# Designing a nanobody against a Neiella STAS/SEC14 domain-containing protein

The target, a STAS/SEC14 domain-containing protein from Neiella: MTLVHGEFDVSVEGNIIHIVMAGSFNEYTIEAISKLIEQAIVGLENRPFYMLIDIRHVDGGTPEAYEASAEFNLWLDQQNLVAKALITKSVLFQQINESRVREHSSQRVAYFDNVDAAKRWFESFE

The starting nanobody, numbered sequentially along its chain: EVQLVESGGGVVQPGGSLRLSCVASRITGPLFFMAWYRQTPGNQRDWLATIGLVGLTSYADSVKGRFTVSRDNAKNTVYLQMNSLRPEDTALYYCRDGFHKYWGQGTLVTVSS

Here is the predicted structure of the unmutated complex.
């Protein structure tokens, strides 16, 4: 099974893990992204970190993908995550994500329409 | 199709220990996130622990400090070391490919005097 597609990217800037997603996603997409995030966390060597997740070009996800995201968030809760920002153009996607994923998480999460606003929010925790 | 087989369950006295194993077969690549769950009759399966491919772990509050998940990727095996067992730990224990609906058949743990 090939897990790498042109639909996502994970990169690290300082102590911010950047995730960009586009198109439609399933549980295999979530699995691939989650593996890359785990590797990024290991590379940060226990430093507190932030996640910046750009979903402005996401068309949607399968029910299985949202379930996988919720399972990943349970695991993520015990990693050294300070805050997670989602970049979205859509109140509907925010509402769907909150109803399906955040219910099972204690993470500090906020939604923004641009990257700079999210980064300014991260600075408030330093 | 991934096949998961749990083993190591049995009967143990309160305060005792057991080590469960989950062997994966019919896989085409590494299983990235593996999880343990347990279930009592009439209830939903409860999440216990998850381990990622490189070994980072997370635990449910009810077992943190008593249970340890680990993995041996060369053997495609995930372990659950259960210490300080209590009667409420009595359950059918399942391993899971963490993001998929692939479950094992379960192994029974009974904690009783």
């Amino acid at each position: 099974m090939t897990l790498v597609h042109g639909e996502f990217d994970v990169s690290v800037e300082g102590n911010i893990i950047h995730i960009v997603m586009a198109g439609s996603f399933n549980e295999y997409t979530i699995e691939a992204i989650s593996k890359l995030i785990e590797q990024a966390i290991v590379g940060l060597e226990n430093r507190p970190f932030y996640m910046l997740i750009d979903i402005r070009h996401v068309d949607g996800g399968t029910p299985e993908a949202y379930e996988a995201s919720a399972e990943f968030n349970l695991w993520l809760d015990q990693q050294n995550l300070v805050a997670k920002a989602l970049i979205t153009k859509s109140v509907l996607f925010q509402q769907i994500n909150e109803s399906r994923v955040r219910e099972h998480s204690s993470q500090r999460v906020a939604y923004f329409d641009n990257v700079d606003a999210a980064k300014r929010w991260f600075e408030s925790f330093e | 199709e991934v096949q998961l087989v749990e083993s190591g369950g049995g009967v143990v006295q309160p305060g005792g220990s057991l080590r469960l194993s989950c062997v994966a077969s019919r896989i085409t690549g590494p299983l990235f996130f593996m999880a343990w769950y347990r279930q009592t009759p009439g209830n939903q399966r409860d999440w216990l622990a998850t381990i990622g491919l490189v070994g980072l772990t997370s635990y449910a509050d009810s077992v943190k400090g008593r249970f340890t998940v680990s993995r041996d990727n060369a053997k495609n095996t995930v372990y659950l070391q259960m210490n300080s067992l209590r009667p409420e730990d009595t359950a059918l224990y399942y391993c899971r490919d963490g993001f998929h609906k692939y479950w094992g058949q379960g192994t029974l743990v009974t904690v009783s005097s």

Every structure here is modelled, and every effect comes from comparing predicted interfaces, not from measurement.

## The CDR2 and CDR1 loops

Step 1 is L56→S, and predicted affinity shows a large decline from the current lead, the starting design. In CDR2, the binder's L56 packs against target E38, I41, V42 and W75. Serine adds hydrogen bonds to target E38 and W75, but loses I41, V42 and the backbone bond to W75. The binder's G55 also loses its backbone bond to target E38. New polar contacts apparently cannot replace a leucine covering a hydrophobic patch, and L56 stays.

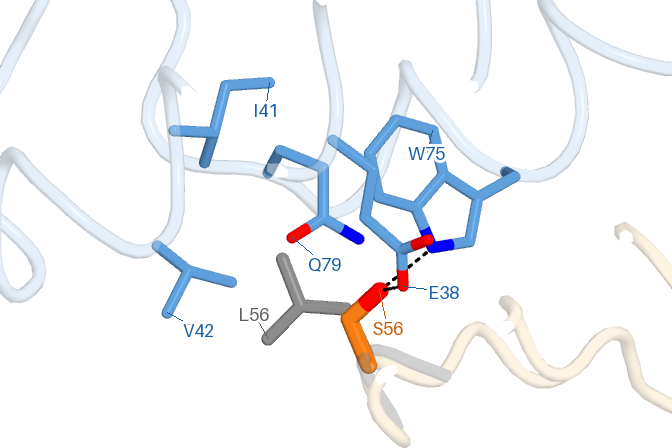
L56→S beside target E38, I41, V42 and W75, with the old side chain gray, the new one orange and target residues blue. Dashes in these pictures mark polar contacts in a single prediction; the text goes by what most predictions agree on, which may be fewer bonds.

Step 2 is L31→P, which is predicted to make the interaction stronger than the current lead's. Neither residue at this CDR1 position touches the target consistently, so contacts do not explain the gain. Proline restricts the backbone and may help hold the loop in a useful shape. The swap is carried forward.

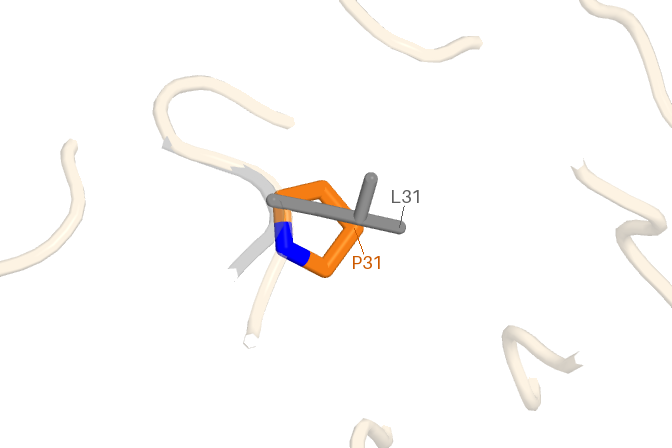
L31→P, with no target residue near enough to be drawn.

## Combinations across the loops

Step 3 is L53→R + V54→A + G98→A + F99→L. Against the current lead, this variant loses heavily on predicted affinity. The model cannot place it reliably, so only the old contacts are known. In CDR2, binder L53 and V54 make backbone hydrogen bonds to target E38, and V54 packs on E38 and V42. In CDR3, binder G98 grazes target E71, while F99 lies against target I30, E31, S34, A68 and F72. Shrinking side chains in both loops may remove too much packing, but no one swap can be blamed.

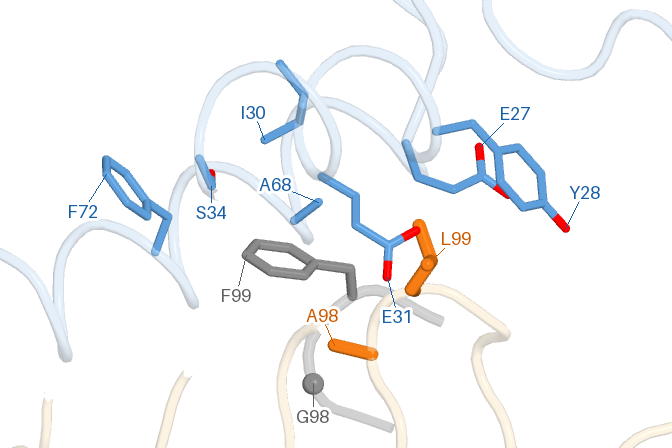
F99→L and G98→A overlaid on the lead's pose, near target I30, E31, S34, A68 and F72.

Step 4, F32→K + S58→F + Y59→F + H100→R, brings a steep decline in predicted affinity from the current lead. No trustworthy pose emerges. In the lead, binder F32 packs on target E31 and K35, and binder H100 meets target Y28 and E31. Binder S58 hydrogen-bonds to target Q78 and the L74 backbone, and the backbone of binder Y59 also bonds to Q78. Phenylalanine cannot make serine's side-chain bonds, and lysine would bring a like charge near target K35. Either could contribute.

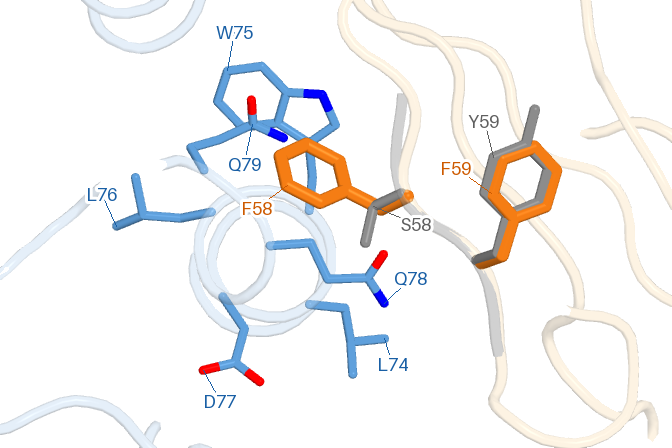
S58→F and Y59→F overlaid on the lead's pose, beside target L74, W75, Q78 and Q79.

Step 5 is F33→Q + G52→Y + T57→F + F99→L. Relative to the current lead, the predicted interaction is much weaker, and the binding geometry is unresolved. Binder F33 had packed on target S34, F72 and W75, with binder G52 just brushing target E38 and W75 and the backbone of binder T57 bonding to target Q79. The variant removes both rings that meet target F72, binder F33 and F99, and adds large ones in CDR2. Lost packing and crowding are both plausible.

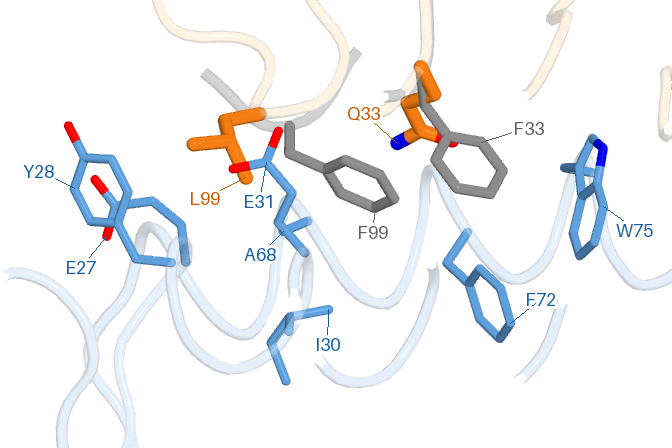
F99→L and F33→Q overlaid on the lead's pose, near target I30, E31, A68, F72 and W75.

Step 6, F33→V + T50→K + Y59→V + H100→Y, loses to the current lead by a wide margin on predicted affinity. Its placement is too uncertain to read contacts from. Binder F33 and T50 both rest on target W75 in the lead, and a short valine and a long, charged lysine may suit that ring poorly. Binder Y59 and H100, which bond to target Q78 and E31 respectively, change too, so the cause stays open.

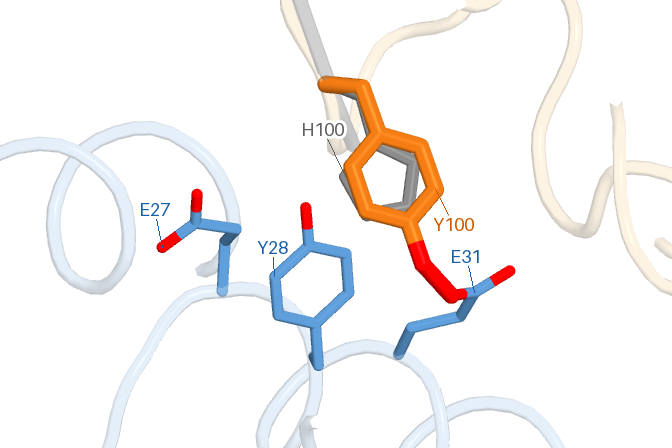
H100→Y beside target E27, Y28 and E31.

## Around target F72 and W75

Step 7 is G52→L, and predicted affinity improves over the current lead. Glycine has no side chain and only skims target E38 and W75, whereas leucine packs against E38, F72 and W75. It probably fills a gap beside the two aromatic rings. Binder F33 gains contact with target E71, while in the framework Y37 loses its hydrogen bond to target E71 and W47 loses contact with target L74. The tyrosine tried here in step 5 may have been too large, though it was never tested alone. L52 joins P31 in the lead.

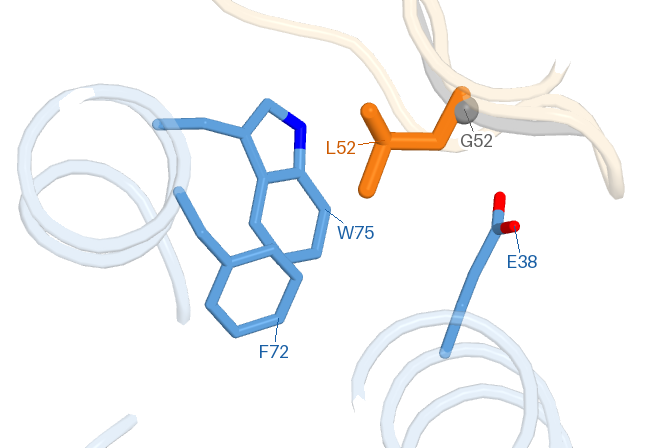
G52→L among target E38, F72 and W75.

Step 8 is F33→M, which makes the modelled interaction weaker than the current lead's. In this CDR1 position, phenylalanine now packs on target E71 and W75. Methionine keeps E71 but trades W75 for F72, and binder F99 loses contact with target S34. With these neighbours, the flexible chain seems to fit less well than the ring. The lead keeps F33.

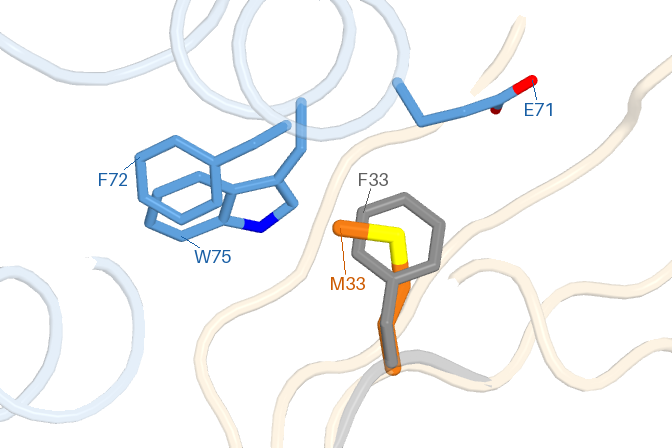
F33→M beside target E71, F72 and W75.

## CDR3 and the target's acidic surface

Step 9, F99→I, loses badly to the current lead on predicted affinity. The model finds no dependable pose. The binder's phenylalanine spans target I30, E31, S34, A68 and F72, and a shorter, branched isoleucine probably cannot cover the same ground. The rest of this particular design appears to depend on that packing, and F99 is retained.

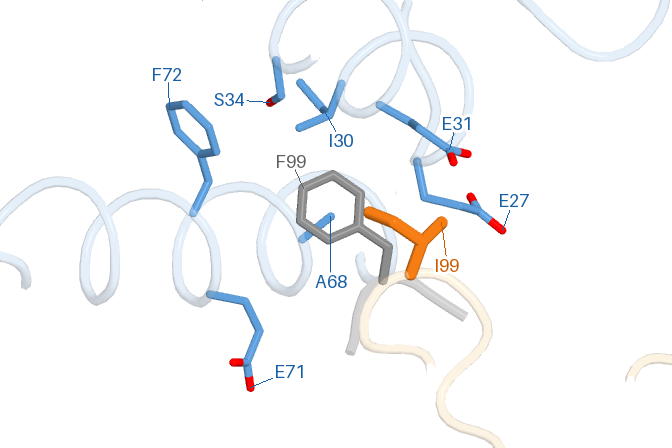
F99→I overlaid on the lead's pose, near target I30, E31, S34, A68 and F72.

Step 10 is H100→R, and predicted affinity shows no real departure from the current lead. Histidine packs on target Y28 and E31 and hydrogen-bonds to E31. Arginine forms a salt bridge with E31 but gives up the packing, and binder F33 loses contact with target W75. The charge pairing and the losses may roughly cancel. The lead is unchanged.

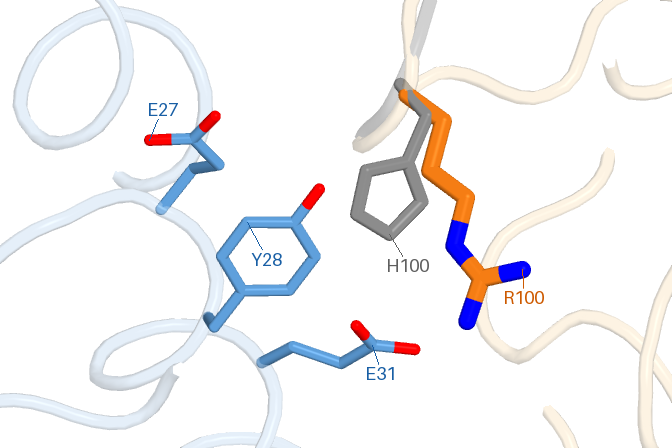
H100→R beside target E27, Y28 and E31.

Step 11 is G98→S, which leaves the predicted interaction neither stronger nor weaker than the current lead's. Serine packs on target E71, which glycine hardly reaches, and binder F33 picks up target F72. There seems to be room for a small side chain but little reward for it, so G98 stays.

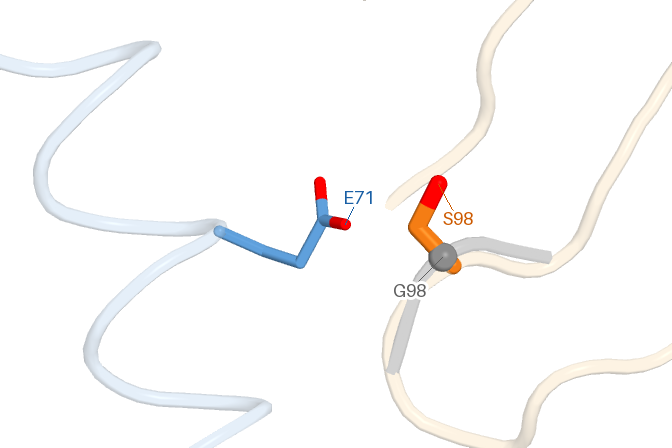
G98→S beside target E71.

## The three loops and the helical face

Step 12, F32→Y + F33→V + T57→W + G98→H, falls far behind the current lead on predicted affinity. No convincing complex is modelled. In the lead, binder F32 packs on target E31, S34, K35 and F72, and binder F33 on target E71 and W75. The variant adds a hydroxyl to the first ring and removes the second. It also puts bulky groups at binder positions 57 and 98, near target Q79 and E71. These effects cannot be separated.

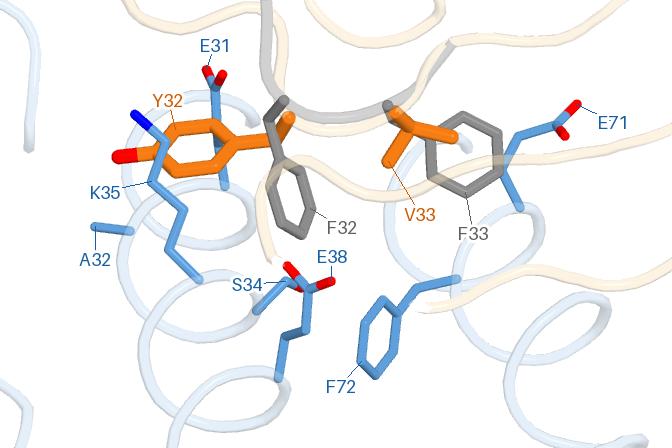
F32→Y and F33→V overlaid on the lead's pose, near target E31, S34, K35, E38, E71 and F72.

Step 13 is T50→V, and predicted affinity declines from the current lead. The two side chains are similar in shape, and both pack on target W75. Binder S58 gains a hydrogen bond to the target's W75 backbone, while binder F33 loses contact with W75. That same loss cost nothing overall in step 10, so the contacts explain little. Threonine's hydroxyl may help support the local structure, and T50 is kept.

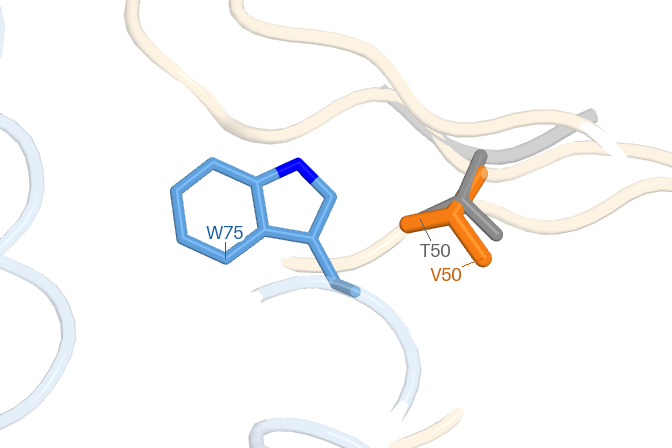
T50→V against target W75.

Step 14 is V54→L + L56→S + F99→I + H100→R. Relative to the current lead, the modelled interaction is far weaker. Binder L54 keeps valine's contacts with target E38 and V42 and adds Q39, but binder S56 again lets go of target I41 and V42. In CDR3, I99 touches only target E27 and E31, while R100 packs on target Y28 and forms a salt bridge with E31. Binder F33 loses target W75. Both L56→S and F99→I were costly alone, so either may contribute, and the set is dropped.

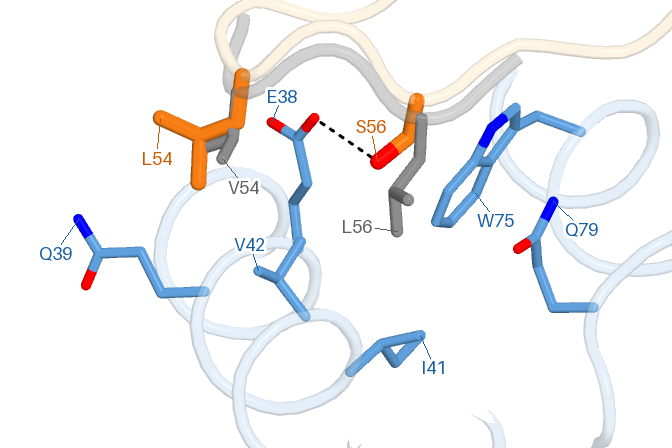
L56→S and V54→L beside target E38, Q39, I41, V42 and W75.

Step 15, L53→N + V54→E + F99→P + H100→I, loses heavily on predicted affinity against the current lead. The model settles on no clear pose. Glutamate at binder position 54 would put a negative charge beside target E38, where valine had packed. In CDR3, proline removes the F99 ring and constrains the backbone, while isoleucine cannot make histidine's hydrogen bond to target E31. All are possible costs, and none is isolated.

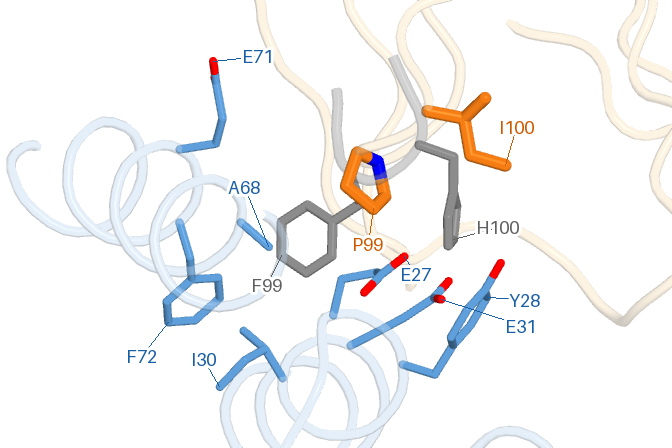
F99→P and H100→I overlaid on the lead's pose, near target Y28, I30, E31, A68 and F72.

Step 16 is F33→M + V54→L + F99→I + H100→R, and predicted affinity improves over the current lead. Binder M33 packs on target E71 and F72, and binder L54 on target E38, Q39 and V42. As in step 14, binder I99 meets target E27 and E31, and binder R100 combines Y28 packing with the E31 salt bridge. Binder F32 gains target E38, and the framework contacts lost in step 7 return: Y37 to target E71 and W47 to target L74.

Individually, F33→M and F99→I lowered predicted affinity and H100→R was neutral, while V54→L was never tried alone. The gain therefore belongs to the set, which perhaps lets CDR1 and CDR3 repack together. This variant differs from that of step 14 in keeping L56 and carrying M33, so that comparison isolates neither residue. The whole set is carried forward.

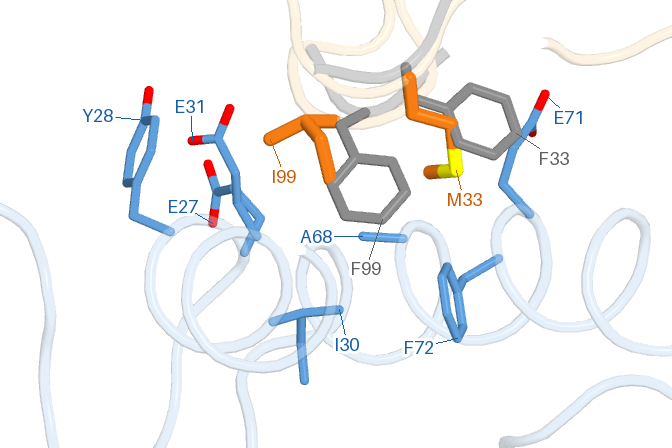
F99→I and F33→M near target E27, E31, E71 and F72.

## What the target wants from a binder

The best design overall carries L31→P + F33→M + G52→L + V54→L + F99→I + H100→R. Its interface is modelled with confidence, and its predicted affinity is far better than the starting nanobody's.

Its sequence: EVQLVESGGGVVQPGGSLRLSCVASRITGPPFMMAWYRQTPGNQRDWLATILLLGLTSYADSVKGRFTVSRDNAKNTVYLQMNSLRPEDTALYYCRDGIRKYWGQGTLVTVSS

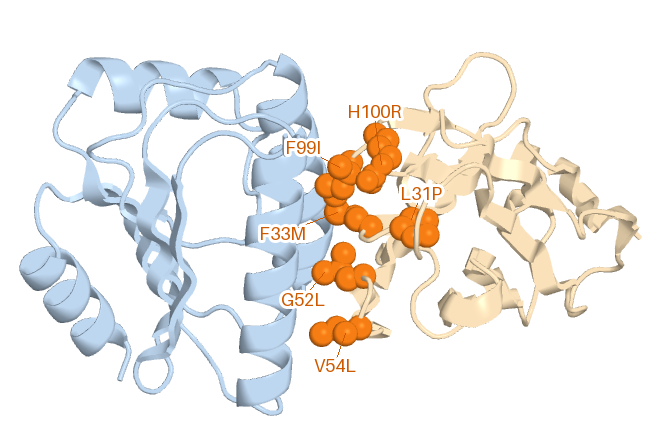
The final complex, with the target pale blue, the binder pale orange and side chains that differ from the start as orange spheres.

The predictions favor hydrophobic side chains in CDR2, with leucine at 56 covering target I41, V42 and W75 and leucine at 52 against target F72 and W75. Around them, the binder backbone from 53 to 56 hydrogen-bonds to target E38, and binder residues 57 to 59 bond to target Q78 and Q79. Threonine is preferred to valine at binder position 50. In CDR1, the predictions favor proline at 31, and the F32 ring packs broadly on the target, although it was never changed alone.

Facing the target's glutamates, the best model has positive CDR3 side chains, with R96 paired to target E71 and R100 to target E31, though arginine at 100 brings no predicted gain by itself. Binder positions 33 and 99 are hydrophobic in every lead, and their best shape depends on context: phenylalanine at both in the earlier leads, or methionine and isoleucine alongside L54 and R100.

The predictions argue against serine at binder position 56 and against making either F33→M or F99→I alone. More tentatively, since the evidence comes only from combinations, they disfavor an acidic side chain beside target E38 and large aromatics at binder positions 52, 57 and 58.